The target was a bacterial VOC domain-containing protein, or possibly one domain of it, and the binder was an antibody Fv.

Target sequence: MIKEIVYELDPNHIGIIIPCEIKNKIEKDSGNFFVEDKIQGVSVCFVWDESMNIFKEYITQEGRAKNYKLGYNHICFDIDTHHEMRKLHKKILKSRLGVRLTLPEPSPTKQCNIVTFYKILGLGIVEFNILD

Starting Fv: VH: DVQLQESGPSLVKPSQTLSLTCSVTGDSVTRRYWSWIRKFPGNRLEYMGYVSPLGSLNYNPSLKSRISITRDTSKNQYYLDLNSVTTEDTATYYCANQKRGYWGQGTLVTVSA VL: DIVLTQSPATLSVTPGNSVSLSCRASQSVSFDLHWYQQKSHESPRLLIKAASVRASGIPSRFSGSGSGTDFTLSINSVETEDFGMYFCQQFYKRSVTFGGGTKLEIK

A model of the two together, with the target as the first chain:
Amino acid sequence: MIKEIVYELDPNHIGIIIPCEIKNKIEKDSGNFFVEDKIQGVSVCFVWDESMNIFKEYITQEGRAKNYKLGYNHICFDIDTHHEMRKLHKKILKSRLGVRLTLPEPSPTKQCNIVTFYKILGLGIVEFNILD
Amino acid sequence: DVQLQESGPSLVKPSQTLSLTCSVTGDSVTRRYWSWIRKFPGNRLEYMGYVSPLGSLNYNPSLKSRISITRDTSKNQYYLDLNSVTTEDTATYYCANQKRGYWGQGTLVTVSA
Amino acid sequence: DIVLTQSPATLSVTPGNSVSLSCRASQSVSFDLHWYQQKSHESPRLLIKAASVRASGIPSRFSGSGSGTDFTLSINSVETEDFGMYFCQQFYKRSVTFGGGTKLEIK
């Protein structure tokens, strides 16, 4: 039920934890630059992955991400409005398959707008990017 | 292999409602974003509106008072209604998922007395 | 509302030469800028998505660059099949707009 709803959404990116020492290599290879997330104390770079047909959000293993495992961390989907997010939130809670990890907050990146994170059974960490 | 096809009248009288259907095969109308776009004589493209995966609507402000987009998930179709048309609404109408590059063939709708 | 301004309006080129088409946004659209080709009597064809990513099946002579407000579509060694209209389009958050187009025509 919740998995089916989430799979219908439009993917924004996947979050990937990287060692800080490879920042320069990623910038050189991609032509994109890391942007500081002062709230979480990390640096973030969005790079398009053609084989997966999605943006990768590279996140440095520092700050709040210091103890995160390297590699895949989360998937982000776009949600068109706060109203849709509130409806989805109620469905997630009613299903008892997930919990909200963070309240909706402005994203420090230009790729996203207002973001909120959940832990959802069978999906792991899921980010919703609220567009309005 | 995603295909979109517009259907509906080619001629509509002024003050009537223009109604079009987009039939989608190879993907679901509940996945991603589904739009209506039109091309005027003179090669100007205009975004009209979209429906989101969860059903929220977004309309071009210039059309907001006249436009309605709906969908039927059982038929895998979505629809355009444009009320109170004038000759200025004469255009080729496309259904599209423009982020994915999926477009219908387009259908010319002429608004004439 | 985010206005996309394309320049030039018309570009005349001899096949084999290279060209660049400009699209400028009235405010930042991040990387959410896409390029379309439209030939007479055809539907728009997606060339470049997310400013720089070629869509499936698009020849390598097409490339895109830019972010924020200034974007460029480059065609290296224009072929006769490349003549037609080129549109930029942004889909930043809930905003969708098209540029006015550039007509690429034979010199």

The site combined an acidic patch (Glu8, Asp10, Asp80, Glu84) with nonpolar side chains such as Leu9, Trp48 and Phe55. Antibody residues carry the prefix H: or L: and are numbered sequentially along each chain; unprefixed residues are the target's. All structures and binding effects were computed from models, not measured. Each variant was compared with the parent sequence, the best design up to that point.

Against the parent sequence, H:Ser56His likely lost heavily on binding. The CDR-H2 serine had hydrogen-bonded to Asp80 and Glu84 and lain against both. With histidine, no reliable pose emerged, suggesting that a ring could not fit where the small hydroxyl had served.

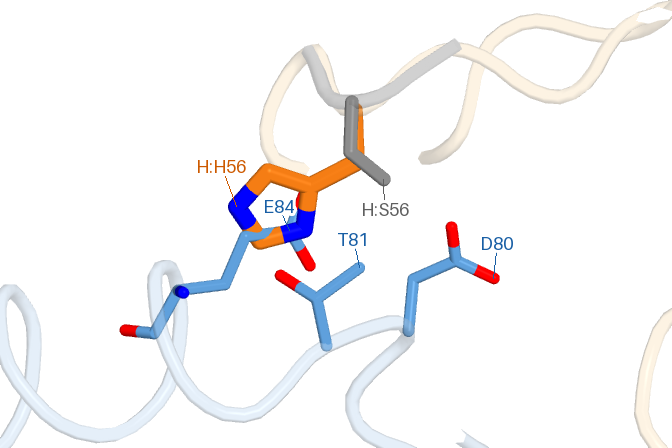
H:Ser56His overlaid on the parent pose near Asp80 and Glu84, with the old side chain gray, the new one orange and target residues blue. Throughout, dashed lines are the polar contacts of just the one model drawn; the text goes by what most predictions agree on, which may be fewer bonds.

H:Ser56Asn+L:Arg94Phe was a probable severe impairment. Besides altering the serine, it removed a CDR-L3 arginine that formed a salt bridge with Asp80, hydrogen-bonded to its backbone and rested against Leu131 and Asp132. The complex could not be modelled convincingly, and neither replacement could be blamed alone.

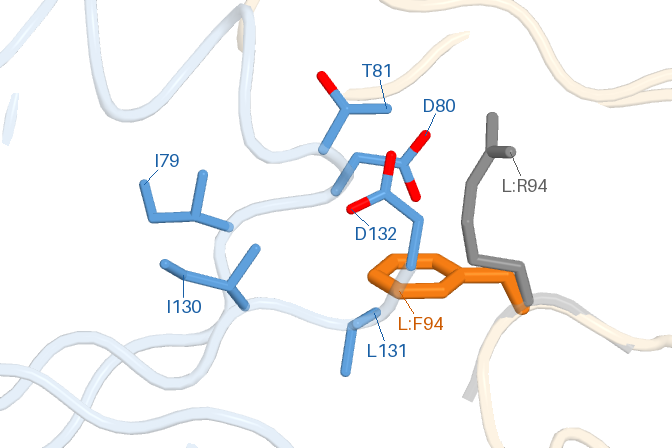
L:Arg94Phe overlaid on the parent pose near Asp80, Leu131 and Asp132.

With H:Pro53Tyr, the predicted hold on the target became much looser. Tyrosine touched Leu9 as the CDR-H2 proline had, and H:Arg31 gained contact with Tyr7. However, H:Leu54 left Leu9, H:Ser56 stopped packing against Asp80, and the H:Lys99 salt bridge to Asp10 disappeared. The larger residue apparently displaced its neighbours.

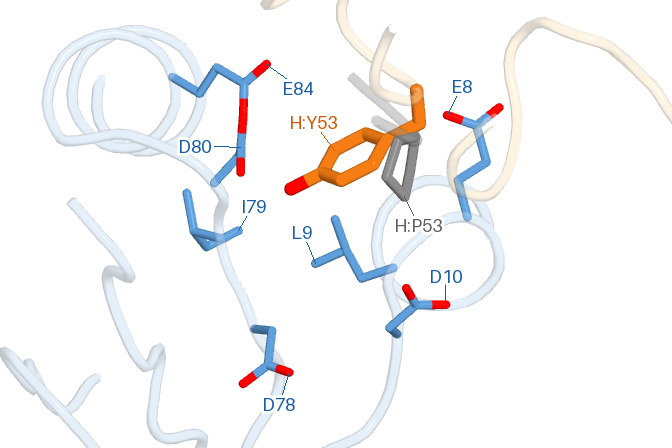
H:Pro53Tyr with Glu8, Leu9 and Asp80.

H:Leu54Ile was computed to bind far worse than the parent. Leucine had nestled against Leu9 and Glu84, whereas its isomer yielded no dependable pose. Isoleucine branches closer to the backbone, so shape probably mattered as well as hydrophobicity.

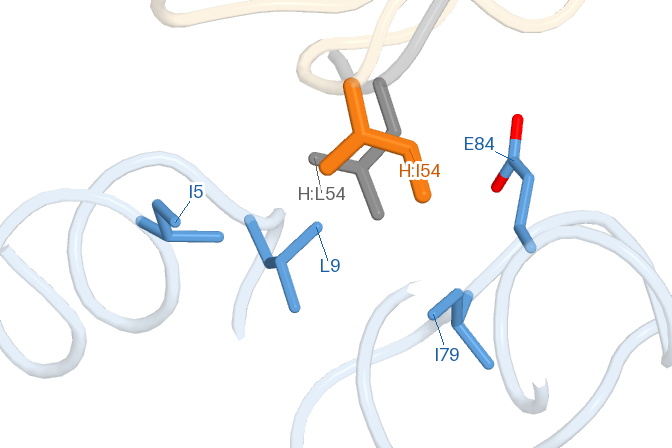
H:Leu54Ile with Ile5, Leu9, Ile79 and Glu84.

H:Leu54Gly likely fell far behind the parent on binding. Glycine offered no side chain to cover Leu9, and the binder's placement became uncertain. Together with the isoleucine result, this implied a space that needed filling in a particular way.

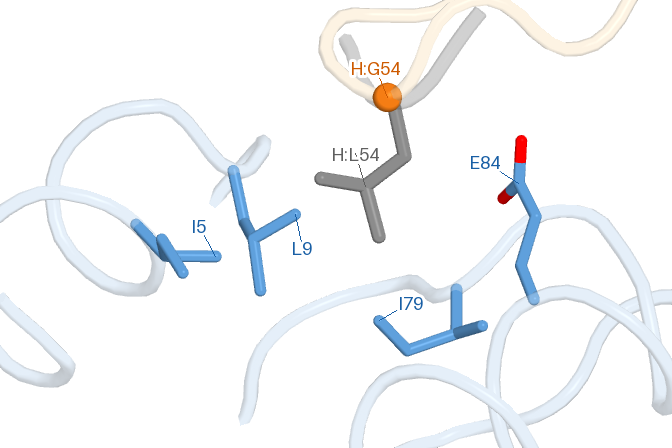
H:Leu54Gly overlaid on the parent pose near Leu9, Ile79 and Glu84.

L:Arg94Asn probably impaired binding severely. Asparagine can donate hydrogen bonds, but it lacks the charge and reach with which arginine had engaged Asp80. No trustworthy arrangement of the complex was found.

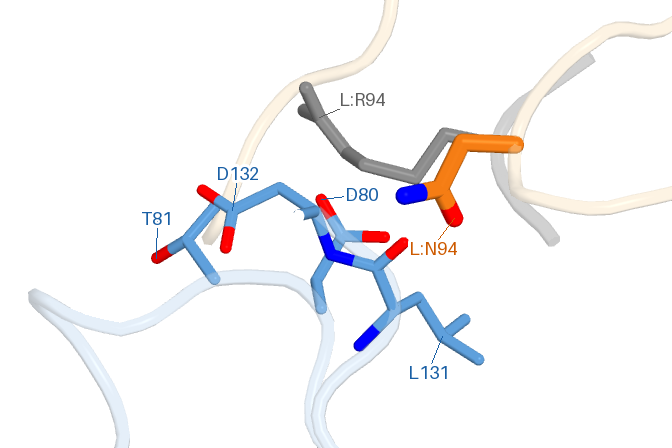
L:Arg94Asn overlaid on the parent pose near Asp80, Leu131 and Asp132.

H:Tyr50Gln was expected to loosen the hold greatly. The CDR-H2 tyrosine had both hydrogen-bonded to Asp80 and leaned against it. Glutamine left the pose unresolved, perhaps because a flexible amide could not reproduce a hydroxyl positioned by a rigid ring.

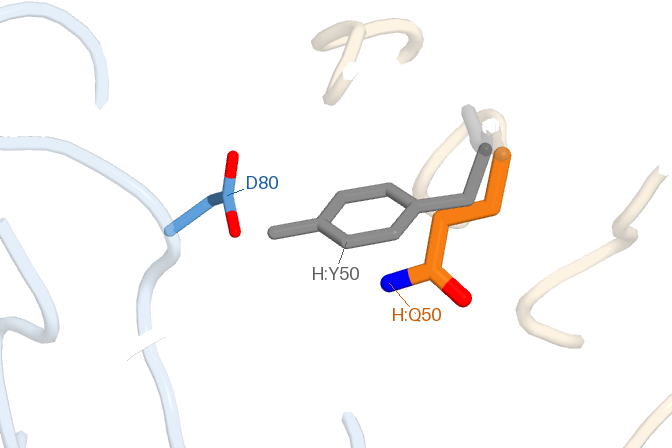
H:Tyr50Gln overlaid on the parent pose near Asp80.

L:Tyr92His was predicted to bind better than the parent and was carried forward. The CDR-L3 tyrosine had only grazed Lys110, and histidine made no persistent target contact. Elsewhere, H:Lys99 gained a salt bridge to Asp78. Any benefit was presumably indirect, since the local contacts did not explain it.

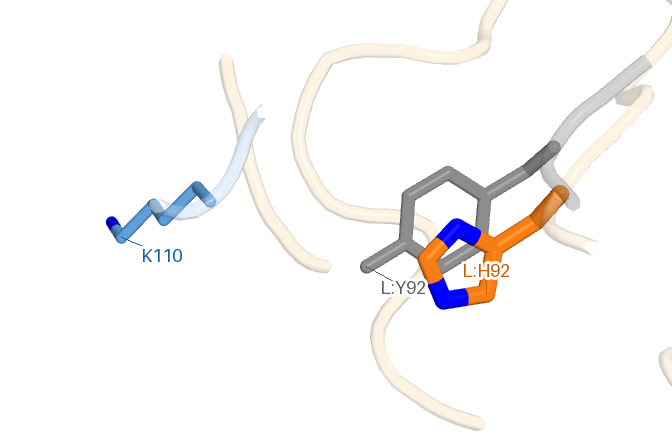
L:Tyr92His with Lys110.

Against the new parent, H:Ser56Pro likely lost by a wide margin. Serine had bonded to Asp80 and Glu84, reaching the latter through its backbone too. Proline has neither a hydroxyl nor a backbone NH to offer a carboxylate, which may be why no credible pose formed.

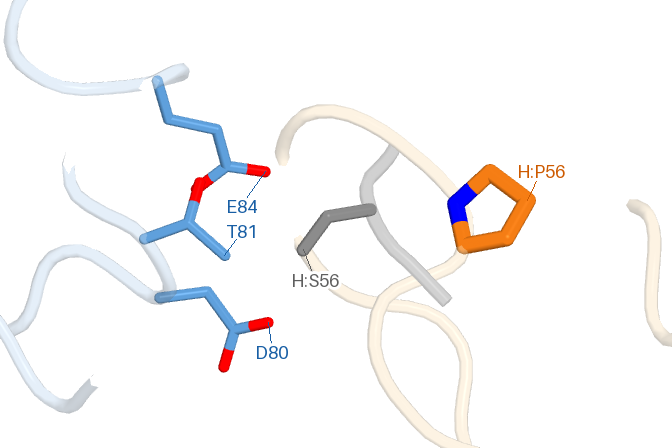
H:Ser56Pro overlaid on the parent pose near Asp80 and Glu84.

H:Ser52Asn brought a probable large impairment. Asparagine preserved this CDR-H2 position's packing against Asp80 and hydrogen bond to Glu84, while H:Arg100 and H:Tyr102 found new bonds around Pro11 and Asn53. Yet H:Arg32 lost its bonds to the Glu8 and Leu9 backbone, and H:Ser56 its backbone bond to Glu84. The extra bulk seemed to shift the whole interface.

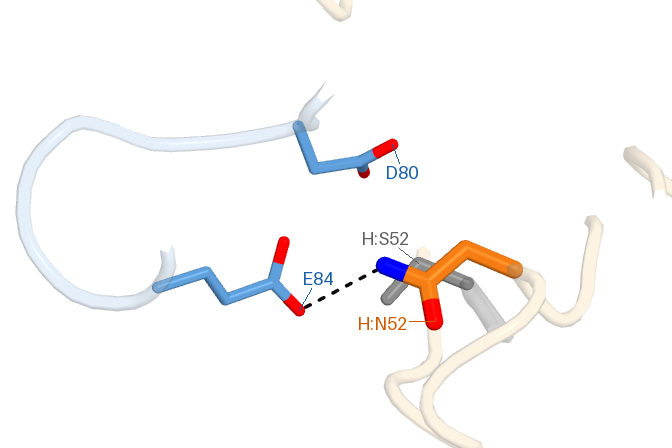
H:Ser52Asn with Asp80 and Glu84.

L:Arg94Met made the modelled hold far looser. Arginine had lain along Asp80, Thr81, Leu131 and Asp132. Methionine is also long and flexible but cannot form the salt bridge, and the pose became unreliable. Packing alone appeared insufficient.

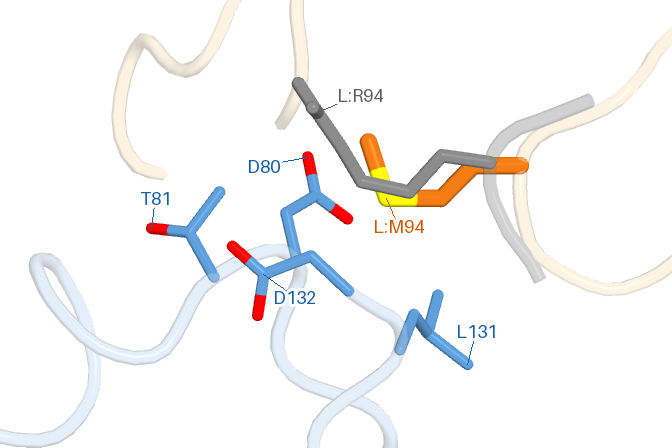
L:Arg94Met with Asp80, Thr81, Leu131 and Asp132.

L:Phe31Met came out better in predicted binding and joined the parent sequence. The CDR-L1 phenylalanine had rested on Lys110, whereas methionine had no lasting contact with the target. That packing seemed dispensable, although the contacts gave no reason for the gain.

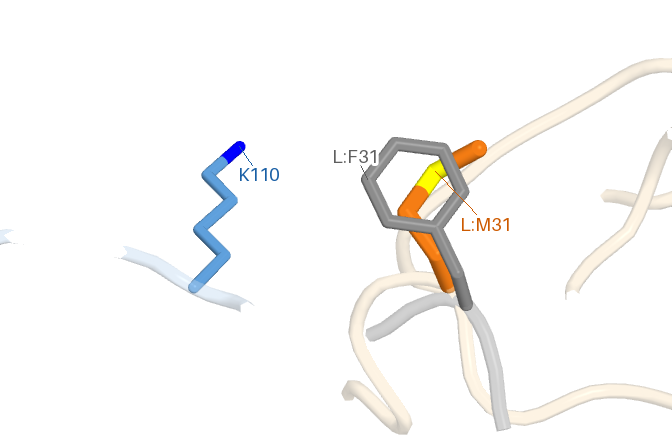
L:Phe31Met with Lys110.

Against this parent, L:Arg94Glu likely suffered a heavy loss in binding. It put a negative charge where arginine had paired with Asp80 and touched Asp132. No convincing pose remained, consistent with a lost salt bridge and added repulsion.

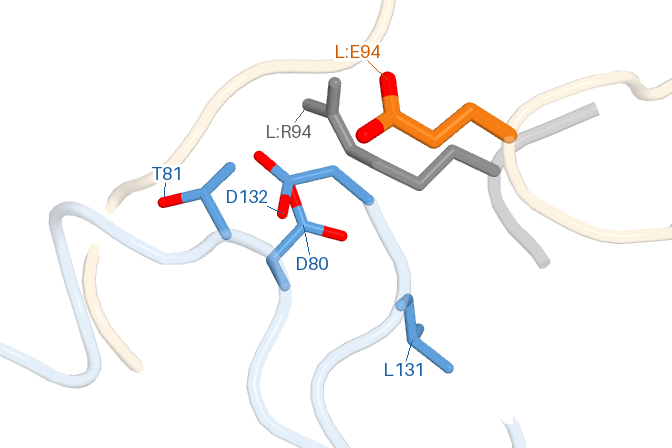
L:Arg94Glu overlaid on the parent pose near Asp80 and Asp132.

L:Arg94Gln was a probable major impairment. Neutral glutamine is longer than asparagine and avoids repulsion, yet it too gave no settled pose. Every replacement tried here had removed the positive charge facing Asp80, the simplest explanation for their shared outcome.

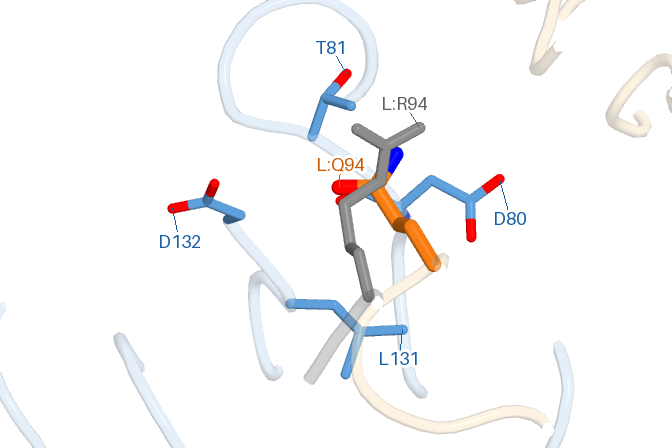
L:Arg94Gln with Asp80, Thr81, Leu131 and Asp132.

H:Arg32Asp+H:Tyr33Trp was predicted to slacken the hold sharply. In CDR-H1, arginine had bonded to the backbone from Tyr7 to Leu9, touched Pro11 and paired with Asp10; tyrosine had contacted Asp10 and hydrogen-bonded to Asp80. The variant could not be placed with confidence. An added acid among acids, the bulky indole, or both might have been responsible.

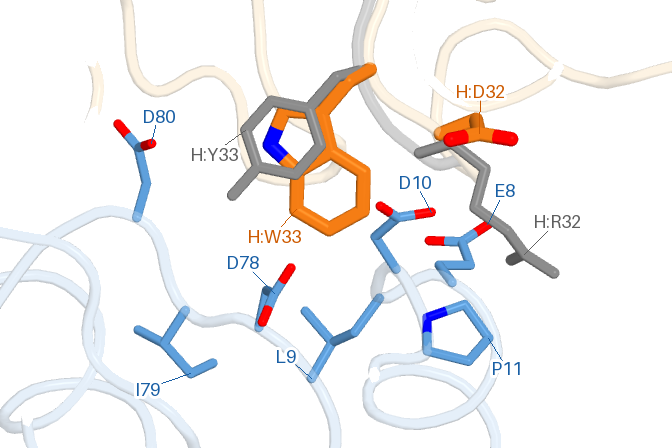
H:Arg32Asp+H:Tyr33Trp overlaid on the parent pose near Glu8, Asp10 and Asp80.

L:Phe91Tyr was computed to bind about as well as the parent and was not retained. Neither ring made sustained target contact from this CDR-L3 position. H:Tyr33 gained a bond to the Asp80 backbone while H:Arg32 lost contacts with Tyr7, Glu8 and Pro11, changes that may have offset each other.

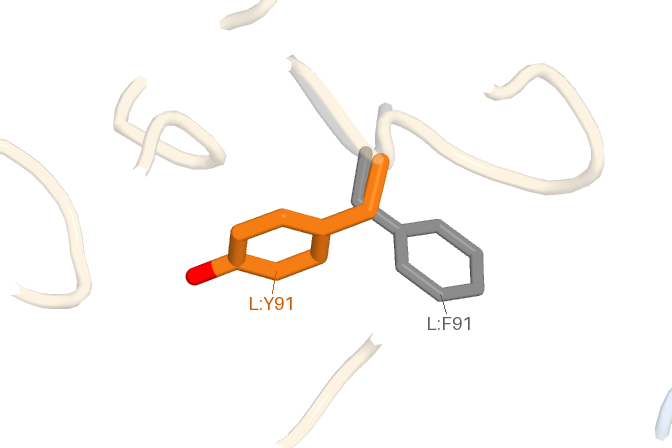
L:Phe91Tyr, with no target residue near enough to be drawn.

Against the parent sequence, H:Arg32Gly+H:Tyr33Lys likely won on binding, and both replacements were kept. Of the arginine's contacts, glycine retained only the backbone-to-backbone bond with Glu8. Lysine exchanged the tyrosine's packing and hydrogen bond for a salt bridge to Asp80, and H:Leu54 gained contact with Ile79. Meanwhile, H:Lys99 lost its bridges to Asp10 and Asp78, and L:Arg94 its bond to the Asp80 backbone. A well-placed charge may have outweighed these losses, but neither replacement was tested alone.

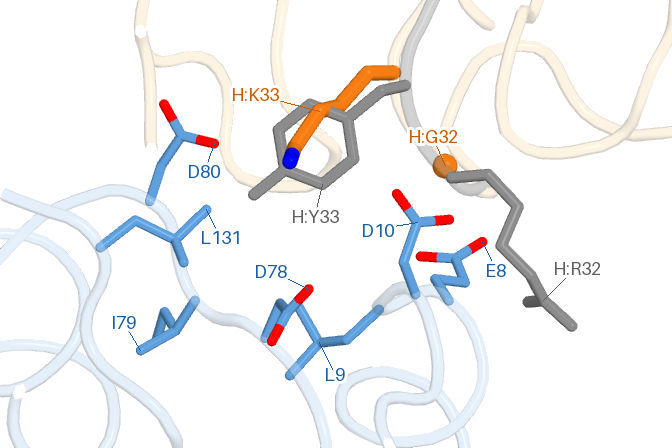
H:Arg32Gly+H:Tyr33Lys with Glu8, Asp10, Ile79 and Asp80.

The best design thus carried H:Arg32Gly+H:Tyr33Lys+L:Phe31Met+L:Tyr92His. It had a confidently modelled interface and was predicted to bind far better than the starting Fv.

Final Fv: VH: DVQLQESGPSLVKPSQTLSLTCSVTGDSVTRGKWSWIRKFPGNRLEYMGYVSPLGSLNYNPSLKSRISITRDTSKNQYYLDLNSVTTEDTATYYCANQKRGYWGQGTLVTVSA VL: DIVLTQSPATLSVTPGNSVSLSCRASQSVSMDLHWYQQKSHESPRLLIKAASVRASGIPSRFSGSGSGTDFTLSINSVETEDFGMYFCQQFHKRSVTFGGGTKLEIK

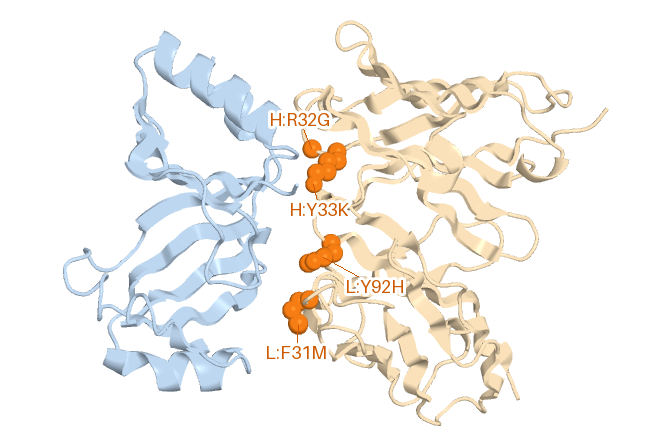
The final complex, with the target pale blue, the binder pale orange and side chains differing from the start as orange spheres.

The predictions favored a binder organized around Asp80 and Glu84. Asp80 was best met by arginine at L:94, tyrosine at H:50 and lysine at H:33, the last in company with glycine at H:32. Glu84 favored small hydroxyls, the serines at H:52 and H:56, while Leu9 and Ile79 suited leucine at H:54 beside a compact proline at H:53. Other contacts persisted without being tested: H:Thr30 with Glu8, H:Arg100 with Asp10, L:Lys93 with Asn113, and light-chain packing on Trp48 and Phe55. Near Lys110, methionine at L:31 and histidine at L:92 were preferred to the original aromatics despite making no steady contact. The changes to avoid, on these predictions, were removing the positive charge at L:94 and enlarging, trimming or reshaping the closely fitted CDR-H2 residues, even with chemically similar substitutes.